Mutations in an antibody Fv designed against a DUF3795 protein

The target was a DUF3795 domain-containing protein from Bacillota: MKMPEKMEATMIAPCGVNCLACSAHVSNKKPCPGCRAPIEEITRKGCQNCANKQCAFEQGFQWCFQCSRFPCTRIKRLDQRYRQNYNVNLIQNGSDAKNDMDAFLQVQREFFACRSCGGIIDQHHQKCSECG

The starting Fv, numbered sequentially along each chain, was: VH: DVQLQESGPSLVKPSQTLSLTCSVTGDSITSGQWSWIRKFPGNRLEYMGYVASNGLTGYNPSLKSRISITRDTSKNQYYLDLNSVTTEDTATYYCANVAKGYWGQGTLVTVSA VL: DIVLTQSPATLSVTPGNSVSLSCRASQSVSNILHWYQQKSHESPRLLIKFASKLESGIPSRFSGSGSGTDFTLSINSVETEDFGMYFCQQMLLEPFTFGGGTKLEIK

A model of the two together, with the target as the first chain:
């Protein structure tokens, strides 16, 4: 899957996960449209009923970093798993997006763009979704 | 029994600053997202902006150069300042926590010379 | 900005009949769409959150459905207290926006 020219903020999950670089988006025949999409369109069961997403939306937030308790225990637990398994720092993502969302999106786009072919690097498999 | 109450002037002259206070009882403004919304003559609603529980603000781009939302957590109040008003800013102004369905009674502000 | 188009602008109904009010978004808002009722000289009253979640204290004759771009508020067996304005609102993407409203009036 090729990297789009502009990355949209709606592809950044409330928890800080980049849904554009998710394997369910880049490697599936029917790309996941992101965790903000209607539940029936979300391909991963964990994202359909995600407690972090539900908590943010119930408080009226678009992102967990708008909460005064950020980073909370639930976010810290998810961040630890993402750092250990995928080399992705969700708490840092949240902090960067809080400071300047447009700048954060530009950095994310460059970080996940394949230097060889311009495809999207799958964050879960740590390889380009287009050229391998 | 959460209550929101708007207070401020009902008449503001063009080019002046419109300043409103929302007083909140029964819930803390450090929890959730607290908004200002206005209703124009003709029943059009416009979301003006918010202050989140951590103090971050978001403003409608159509108002970004003129709007400021601030708060005083010790008084459990948050505020709207709208600079350089014109007659087109005449509206009923509401404070609200939209996600929880809390709305003030609304206050009509008329901008007239 | 995400535009919410409500139709019809006015809907006349005899009490006891059922109605459906439409809200169409210019782009997907997922299920982050809320419905409000506003009677004359009153504040908006939240009816439905997240397209289909009925608020506490709202009569069960109100229901919401839809996701993405097409949403419906249904009122089963309209009562005289239901007449007034109805607005949809999206809170997925800033700036948050409201629809133009549907006036429900007695036929």
């Amino acid at each position: 899957m090729k990297m789009p020219e502009k990355m949209e903020a709606t592809m950044i999950a409330p928890c800080g996960v980049n849904c554009l670089a998710c394997s369910a988006h880049v490697s599936n025949k029917k790309p996941c449209p992101g965790c903000r999409a209607p539940i029936e369109e979300i391909t991963r069961k964990g994202c359909q009923n995600c407690a972090n997403k539900q908590c943010a939306f119930e408080q009226g937030f678009q992102w967990c970093f708008q909460c005064s308790r950020f980073p909370c225990t639930r976010i810290k637990r998810l961040d630890q798993r993402y750092r250990q398994n995928y080399n992705v720092n969700l708490i840092q993502n949240g902090s960067d997006a809080k400071n300047d969302m447009d700048a954060f999106l530009q950095v994310q786009r460059e970080f996940f763009a394949c230097r060889s072919c311009g495809g999207i690097i799958d964050q879960h498999h740590q390889k380009c979704s287009e050229c391998g | 029994d959460v209550q929101l109450q708007e207070s401020g002037p009902s008449l503001v002259k063009p080019s002046q600053t419109l300043s409103l206070t929302c007083s909140v009882t029964g819930d803390s403004i450090t929890s959730g997202q607290w908004s200002w919304i206005r209703k124009f003559p003709g029943n059009r609603l416009e979301y003006m902006g918010y202050v989140a529980s951590n103090g971050l603000t978001g403003y409608n781009p159509s108002l970004k150069s003129r709007i400021s939302i601030t708060r005083d957590t010790s008084k459990n109040q948050y505020y709207l300042d709208l600079n350089s008003v014109t007659t087109e800013d005449t509206a009923t102004y509401y404070c609200a926590n939209v996600a929880k369905g809390y709305w003030g009674q609304g206050t009509l502000v008329t901008v007239s010379a | 900005d995400i535009v919410l188009t409500q139709s019809p602008a006015t809907l006349s109904v005899t009490p006891g009949n059922s109605v459906s009010l439409s809200c169409r978004a210019s782009q997907s808002v997922s299920n982050i769409l809320h419905w409000y009722q506003q009677k004359s000289h009153e504040s908006p009253r939240l009816l439905i959150k997240f397209a289909s979640k009925l608020e506490s204290g709202i009569p069960s004759r109100f229901s919401g459905s839809g996701s993405g771009t097409d949403f419906t508020l249904s009122i089963n067996s309209v009562e005289t207290e239901d007449f007034g304005m109805y607005f949809c609102q999206q809170m997925l993407l800033e700036p948050f926006t409201f629809g133009g409203g549907t006036k429900l009036e007695i036929k």

The structures here were computed rather than measured, so every effect on binding is a prediction.

The first candidate carried H:Y50F in CDR-H2 (H: and L: mark the binder's heavy and light chains, and target residues have no prefix). The tyrosine had made a hydrogen bond to Q66, in a target helix. Predicted affinity fell sharply, and the complex could not be modelled reliably. Only a hydroxyl had been removed, so one possibility is that a large, wholly nonpolar ring sat badly beside the amide of Q66.

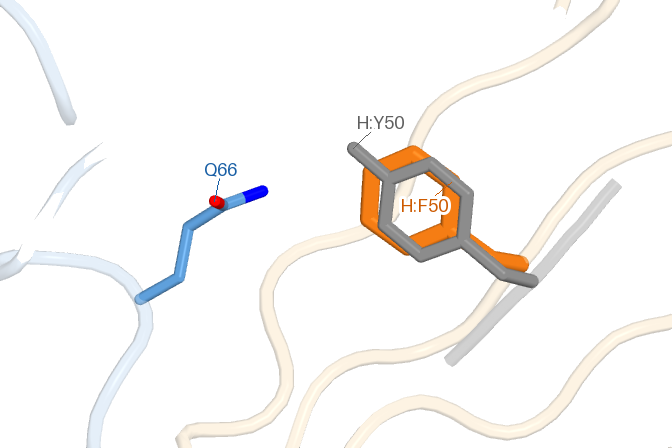
H:Y50F beside Q66, with the old side chain in gray, the new one in orange and the target in blue. In every panel, a dashed line is a polar contact in that particular model; the text goes by what most predictions agree on, which may be fewer bonds.

H:N54T in CDR-H2 was then paired with L:L93Y in CDR-L3. The asparagine had hydrogen-bonded to the F65 backbone and rested against Q66 and S68, while the leucine only grazed T10 and Q62. The pair came out far behind the parent, still the starting design, in the prediction. No dependable binding geometry emerged, and the loss could not be assigned to either mutation.

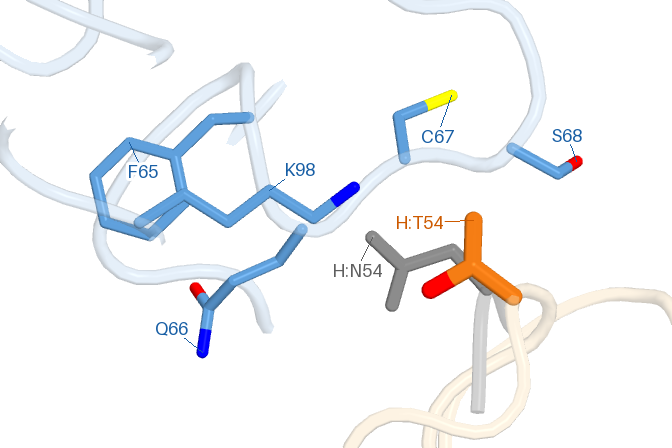
H:N54T laid onto the parent's pose, with F65, Q66, C67, S68 and K98.

In CDR-L2, L:F50I replaced a phenylalanine that lay against F57 on a target helix. The result was a large fall in predicted affinity. The binder's placement was uncertain, but a short, branched isoleucine probably could not reproduce the broad contact between aromatic rings.

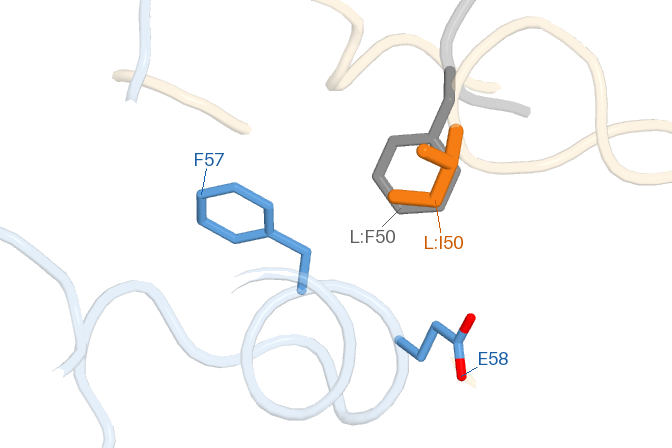
L:F50I next to F57 and E58.

L:F96S put a small polar side chain in CDR-L3, where the ring had leaned on Q62 in a target loop. Predicted affinity fell. The serine made no lasting contact with the target. New hydrogen bonds joined the L:M91 backbone to Q62 and L:E94 to Q66, while those from H:Q33 to the G60 backbone and H:S53 to the Q66 backbone disappeared. Removing so much hydrophobic bulk likely left a gap and let the interface shift.

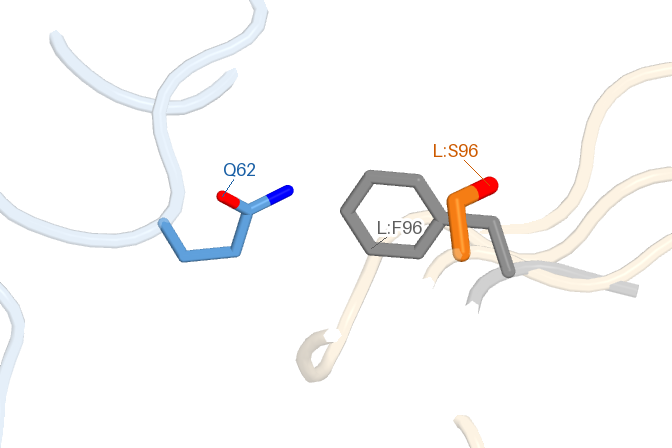
L:F96S shown with Q62.

The next candidate combined H:N54E and H:L56F in CDR-H2. The asparagine had bonded to the F65 backbone and touched Q66 and S68, and the leucine had nestled against F65 and K98. In the prediction, this candidate came out behind the parent. It gave no trustworthy pose. Both replacements were larger and may have crowded the site, but their effects could not be separated.

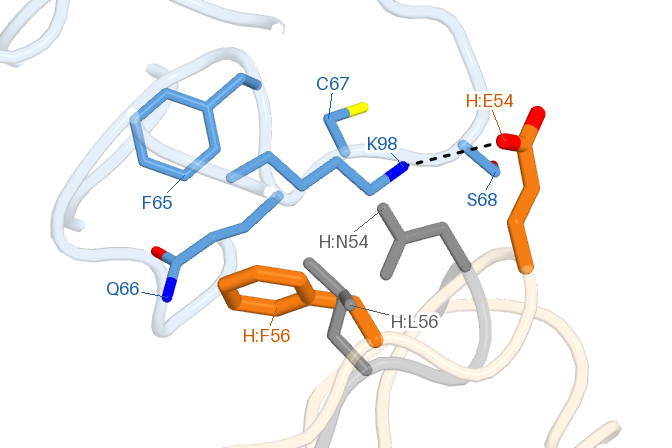
H:N54E and H:L56F near F65, Q66, C67, S68 and K98.

H:Q33R changed a CDR-H1 glutamine that hydrogen-bonded to the G60 backbone and contacted F61. Predicted affinity fell steeply, leaving the starting design as the parent. With no reliable pose to inspect, the best guess is that the longer, charged arginine did not fit so close to the target's loop.

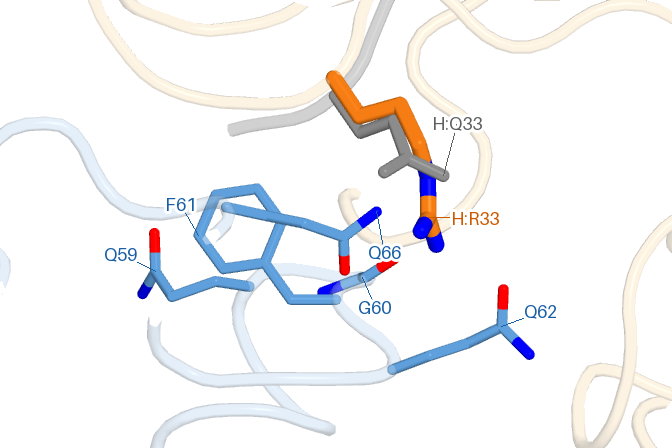
H:Q33R superposed on the parent's pose, among Q59, G60, F61, Q62 and Q66.

H:Y50N exchanged the CDR-H2 tyrosine bonded to Q66 for a small amide. Predicted affinity rose, and this candidate became the parent. The asparagine had no persistent target contact, although L:L92 now packed against T10. The contacts did not clearly explain the gain. They did suggest that phenylalanine had suffered from more than a lost hydrogen bond, and that polarity mattered here more than reaching Q66.

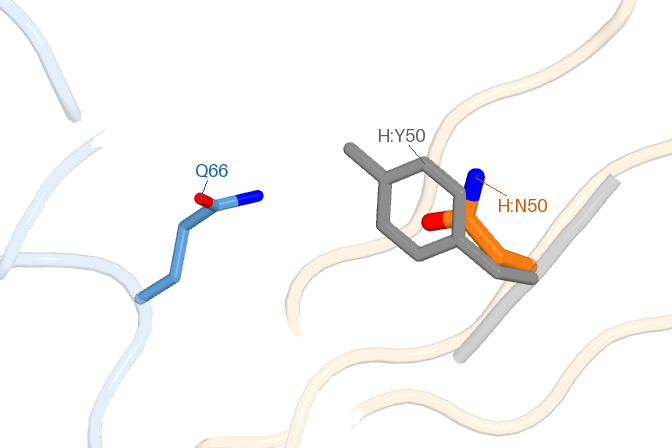
H:Y50N shown with Q66.

On that parent, H:A99L in CDR-H3 was combined with L:S30D in CDR-L1. The alanine had brushed E58, Q59 and G60, and the serine had hydrogen-bonded to the R36 backbone. The candidate came out well behind in the prediction, a large loss, and had no well-defined pose. Leucine may have lacked room, or aspartate may have brought its charge too near backbone carbonyls, but neither was tested alone.

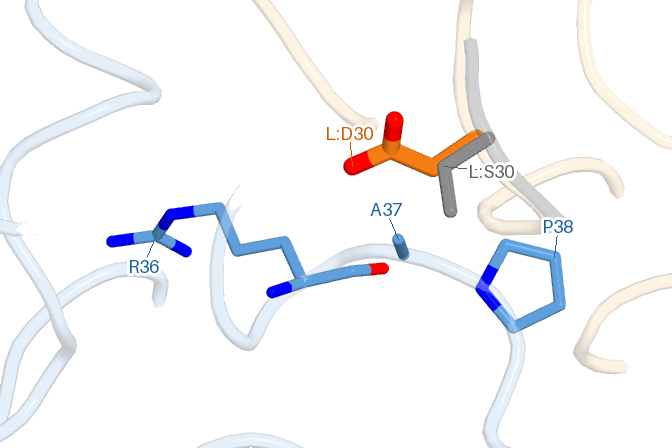
L:S30D laid onto the parent's pose, beside R36, A37 and P38.

L:F96L replaced the CDR-L3 ring resting on Q62 with an aliphatic side chain. It came out ahead in the prediction and was carried forward alongside H:Y50N. The leucine only skimmed Q62, but H:Q33 gained a hydrogen bond to that residue and L:M91 settled against G60. L:S30 moved its bond from the backbone of R36 to that of A37. The main-chain bond between H:N54 and Q66 was lost, as was the contact of L:L92 with T10. Leucine plausibly kept the hydrophobic filling that serine lacked while letting its neighbours move closer.

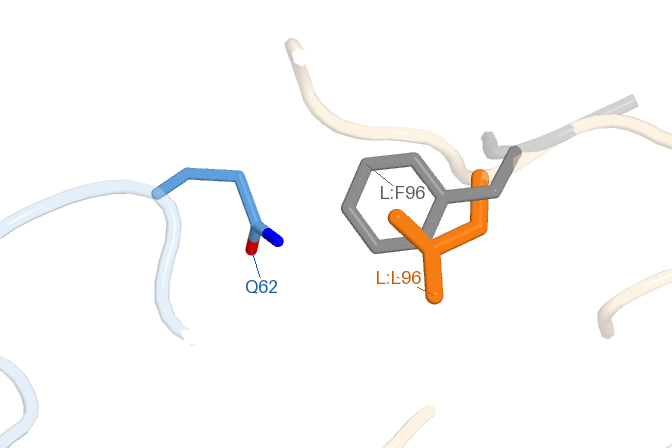
L:F96L next to Q62.

H:N54D swapped an amide for a carboxylate of similar size in CDR-H2, where the asparagine bonded to the F65 backbone and lay along Q66, C67 and S68. Predicted affinity hardly moved, and the parent was retained. The aspartate held no consistent contact, H:S53 picked up packing against S68, and H:Q33 lost its bond to Q62. The asparagine was apparently worth less than its contacts implied.

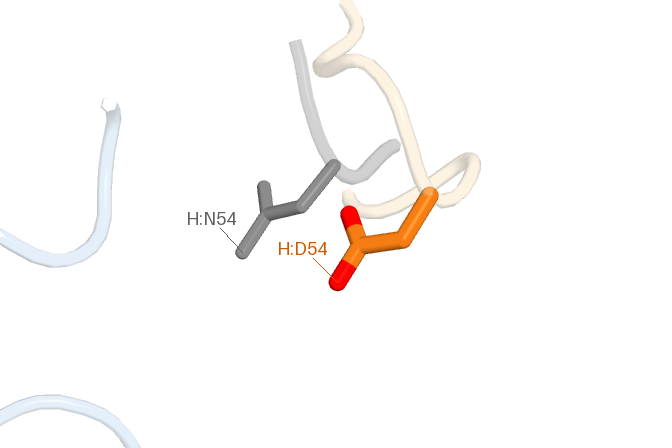
H:N54D with the parent laid onto the new pose, and no target residue near enough to draw.

In CDR-L3, L:M91Q altered a methionine that touched G60 and bonded through its own backbone to Q62. Predicted affinity rose, so the mutation joined the parent. Glutamine kept those contacts and added hydrogen bonds to the backbones of F57 and F61. It has about the reach of methionine, and its amide likely satisfied main-chain polar groups that a thioether could not.

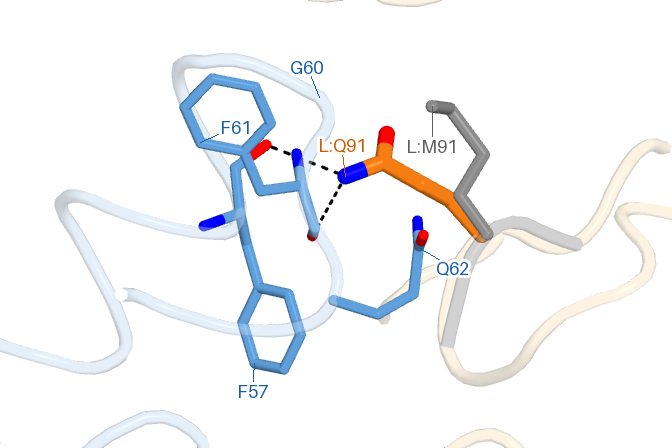
L:M91Q among F57, G60, F61 and Q62.

L:N31L placed a hydrophobic residue in CDR-L1, where the asparagine had made only glancing contact with I39. This candidate came out far behind the parent in the prediction. Leucine engaged I39 no more closely. L:S30 regained its bond to the R36 backbone, but L:Q91 lost its bond to the F61 backbone and L:E94 came away from Q62. These shifts hardly accounted for so large a fall. Perhaps the asparagine supported the shape of CDR-L1 or suited the nearby target backbone.

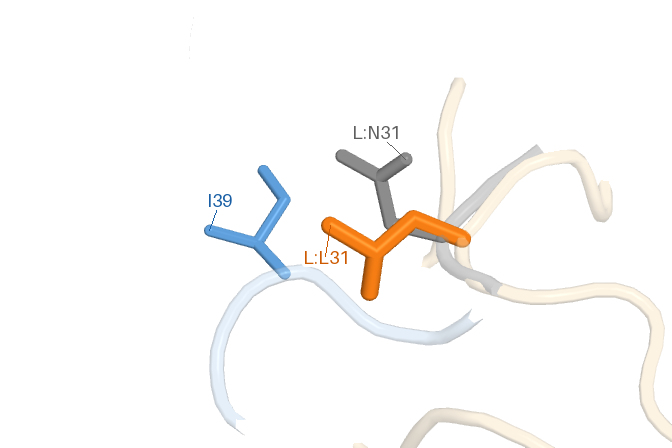
L:N31L beside I39.

Another candidate combined the reversion H:N50Y with L:S30G. The CDR-H2 asparagine had no regular partner on the target, whereas the CDR-L1 serine touched A37 and bonded to its backbone. The pair came out ahead in the prediction, and both were kept. Tyrosine restored the hydrogen bond to Q66, and glycine lightly skirted R36, A37 and P38. L:N31 now packed against I39 and bonded to its backbone, and the framework residue L:S67 met P38. Meanwhile H:Q33 and L:Q91 lost their bonds to the G60 and F61 backbones, respectively. Glycine may have let CDR-L1 sit closer, though neither mutation could be credited alone.

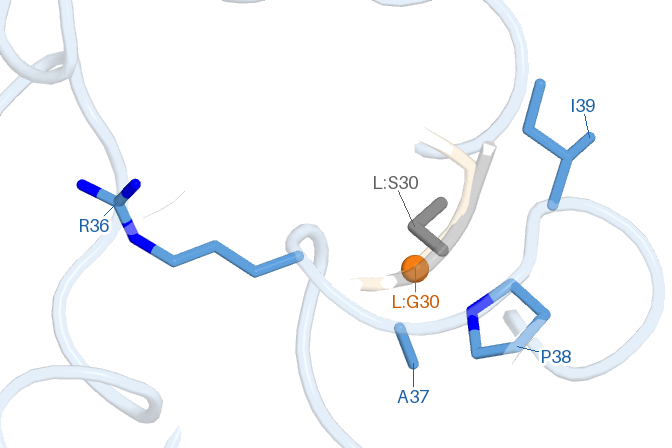
L:S30G alongside R36, A37, P38 and I39.

H:Y50T then put a short, hydroxyl-bearing side chain in place of the tyrosine bonded to Q66. The prediction had it about level with the parent, which stayed. Threonine made no sustained target contact, L:L93 lost its packing against A9 and R36, and L:L96 drew back from Q62. Once again the bond to Q66 looked dispensable when the replacement was small and polar.

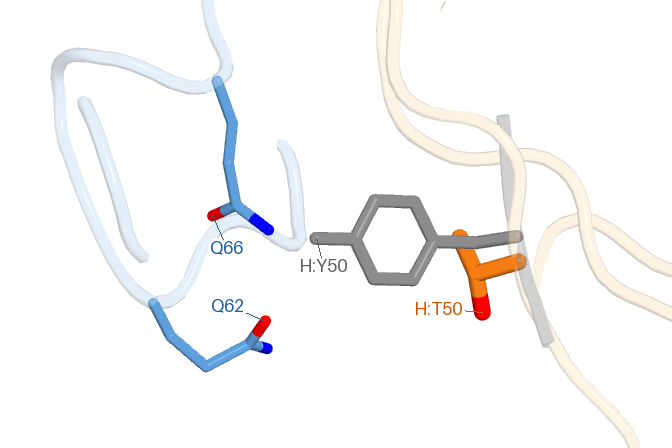
H:Y50T near Q62 and Q66.

H:G32F added a ring in CDR-H1, where the glycine had scarcely reached Q59 and F61. Predicted affinity was essentially unchanged, and the mutation was not kept. The phenylalanine lay against Q59, L:K53 formed a salt bridge with E58, and L:Q91 recovered its bond to the F61 backbone. Why these contacts brought no gain was unclear, though replacing a flexible glycine may have carried an offsetting cost.

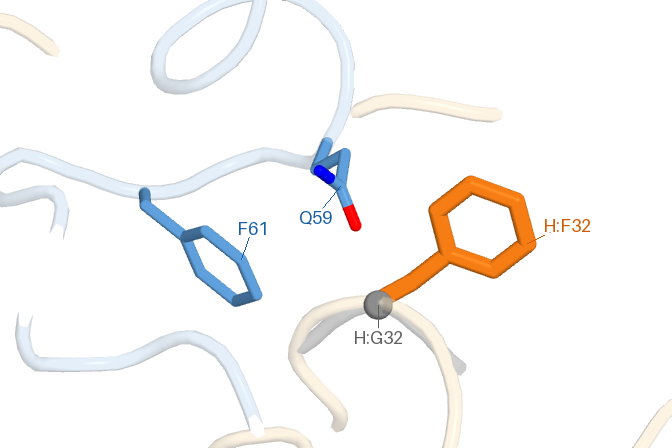
H:G32F with Q59 and F61.

The best design overall carried L:S30G, L:M91Q and L:F96L, with the heavy chain back at its starting sequence. It came out far ahead of the start in the prediction, and its interface was modelled with confidence. Its sequence was: VH: DVQLQESGPSLVKPSQTLSLTCSVTGDSITSGQWSWIRKFPGNRLEYMGYVASNGLTGYNPSLKSRISITRDTSKNQYYLDLNSVTTEDTATYYCANVAKGYWGQGTLVTVSA VL: DIVLTQSPATLSVTPGNSVSLSCRASQSVGNILHWYQQKSHESPRLLIKFASKLESGIPSRFSGSGSGTDFTLSINSVETEDFGMYFCQQQLLEPLTFGGGTKLEIK

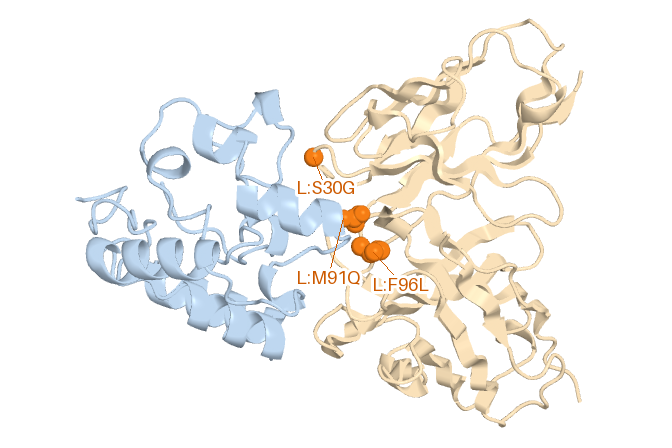
The whole final complex, with the target pale blue, the binder pale orange and the changes L:S30G, L:M91Q and L:F96L as orange spheres.

The predictions favored a binder that met this target's exposed backbone with neutral polar side chains and its hydrophobic patches with nonpolar ones. Along F57 to Q62, that meant the amide of L:Q91 bonding to the main chain, H:Q33 against G60 and F61, and L:I32 and an aromatic L:F50 against F57. Beside Q62, the medium-sized hydrophobic L:L96 was preferred. Around R36 to E40, the favored arrangement had a compact L:G30, L:N31 bonded to the I39 backbone, L:S67 bonded to E40, and L:L92 and L:L93 against R36. On the F65 to S68 stretch, H:S53 and H:N54 bonded to the backbone, although aspartate could stand in for the latter, and H:L56 covered F65 and K98. H:Y50 reached Q66, but small polar residues also served there.

The predictions argued against a bare phenyl ring in place of H:Y50, arginine for H:Q33, isoleucine for L:F50, serine for L:F96 and leucine for L:N31. They also disfavored, as pairs, H:N54T with L:L93Y, H:N54E with H:L56F, and H:A99L with L:S30D. Matching size and polarity to each site appeared to matter more for predicted affinity than simply adding contacts.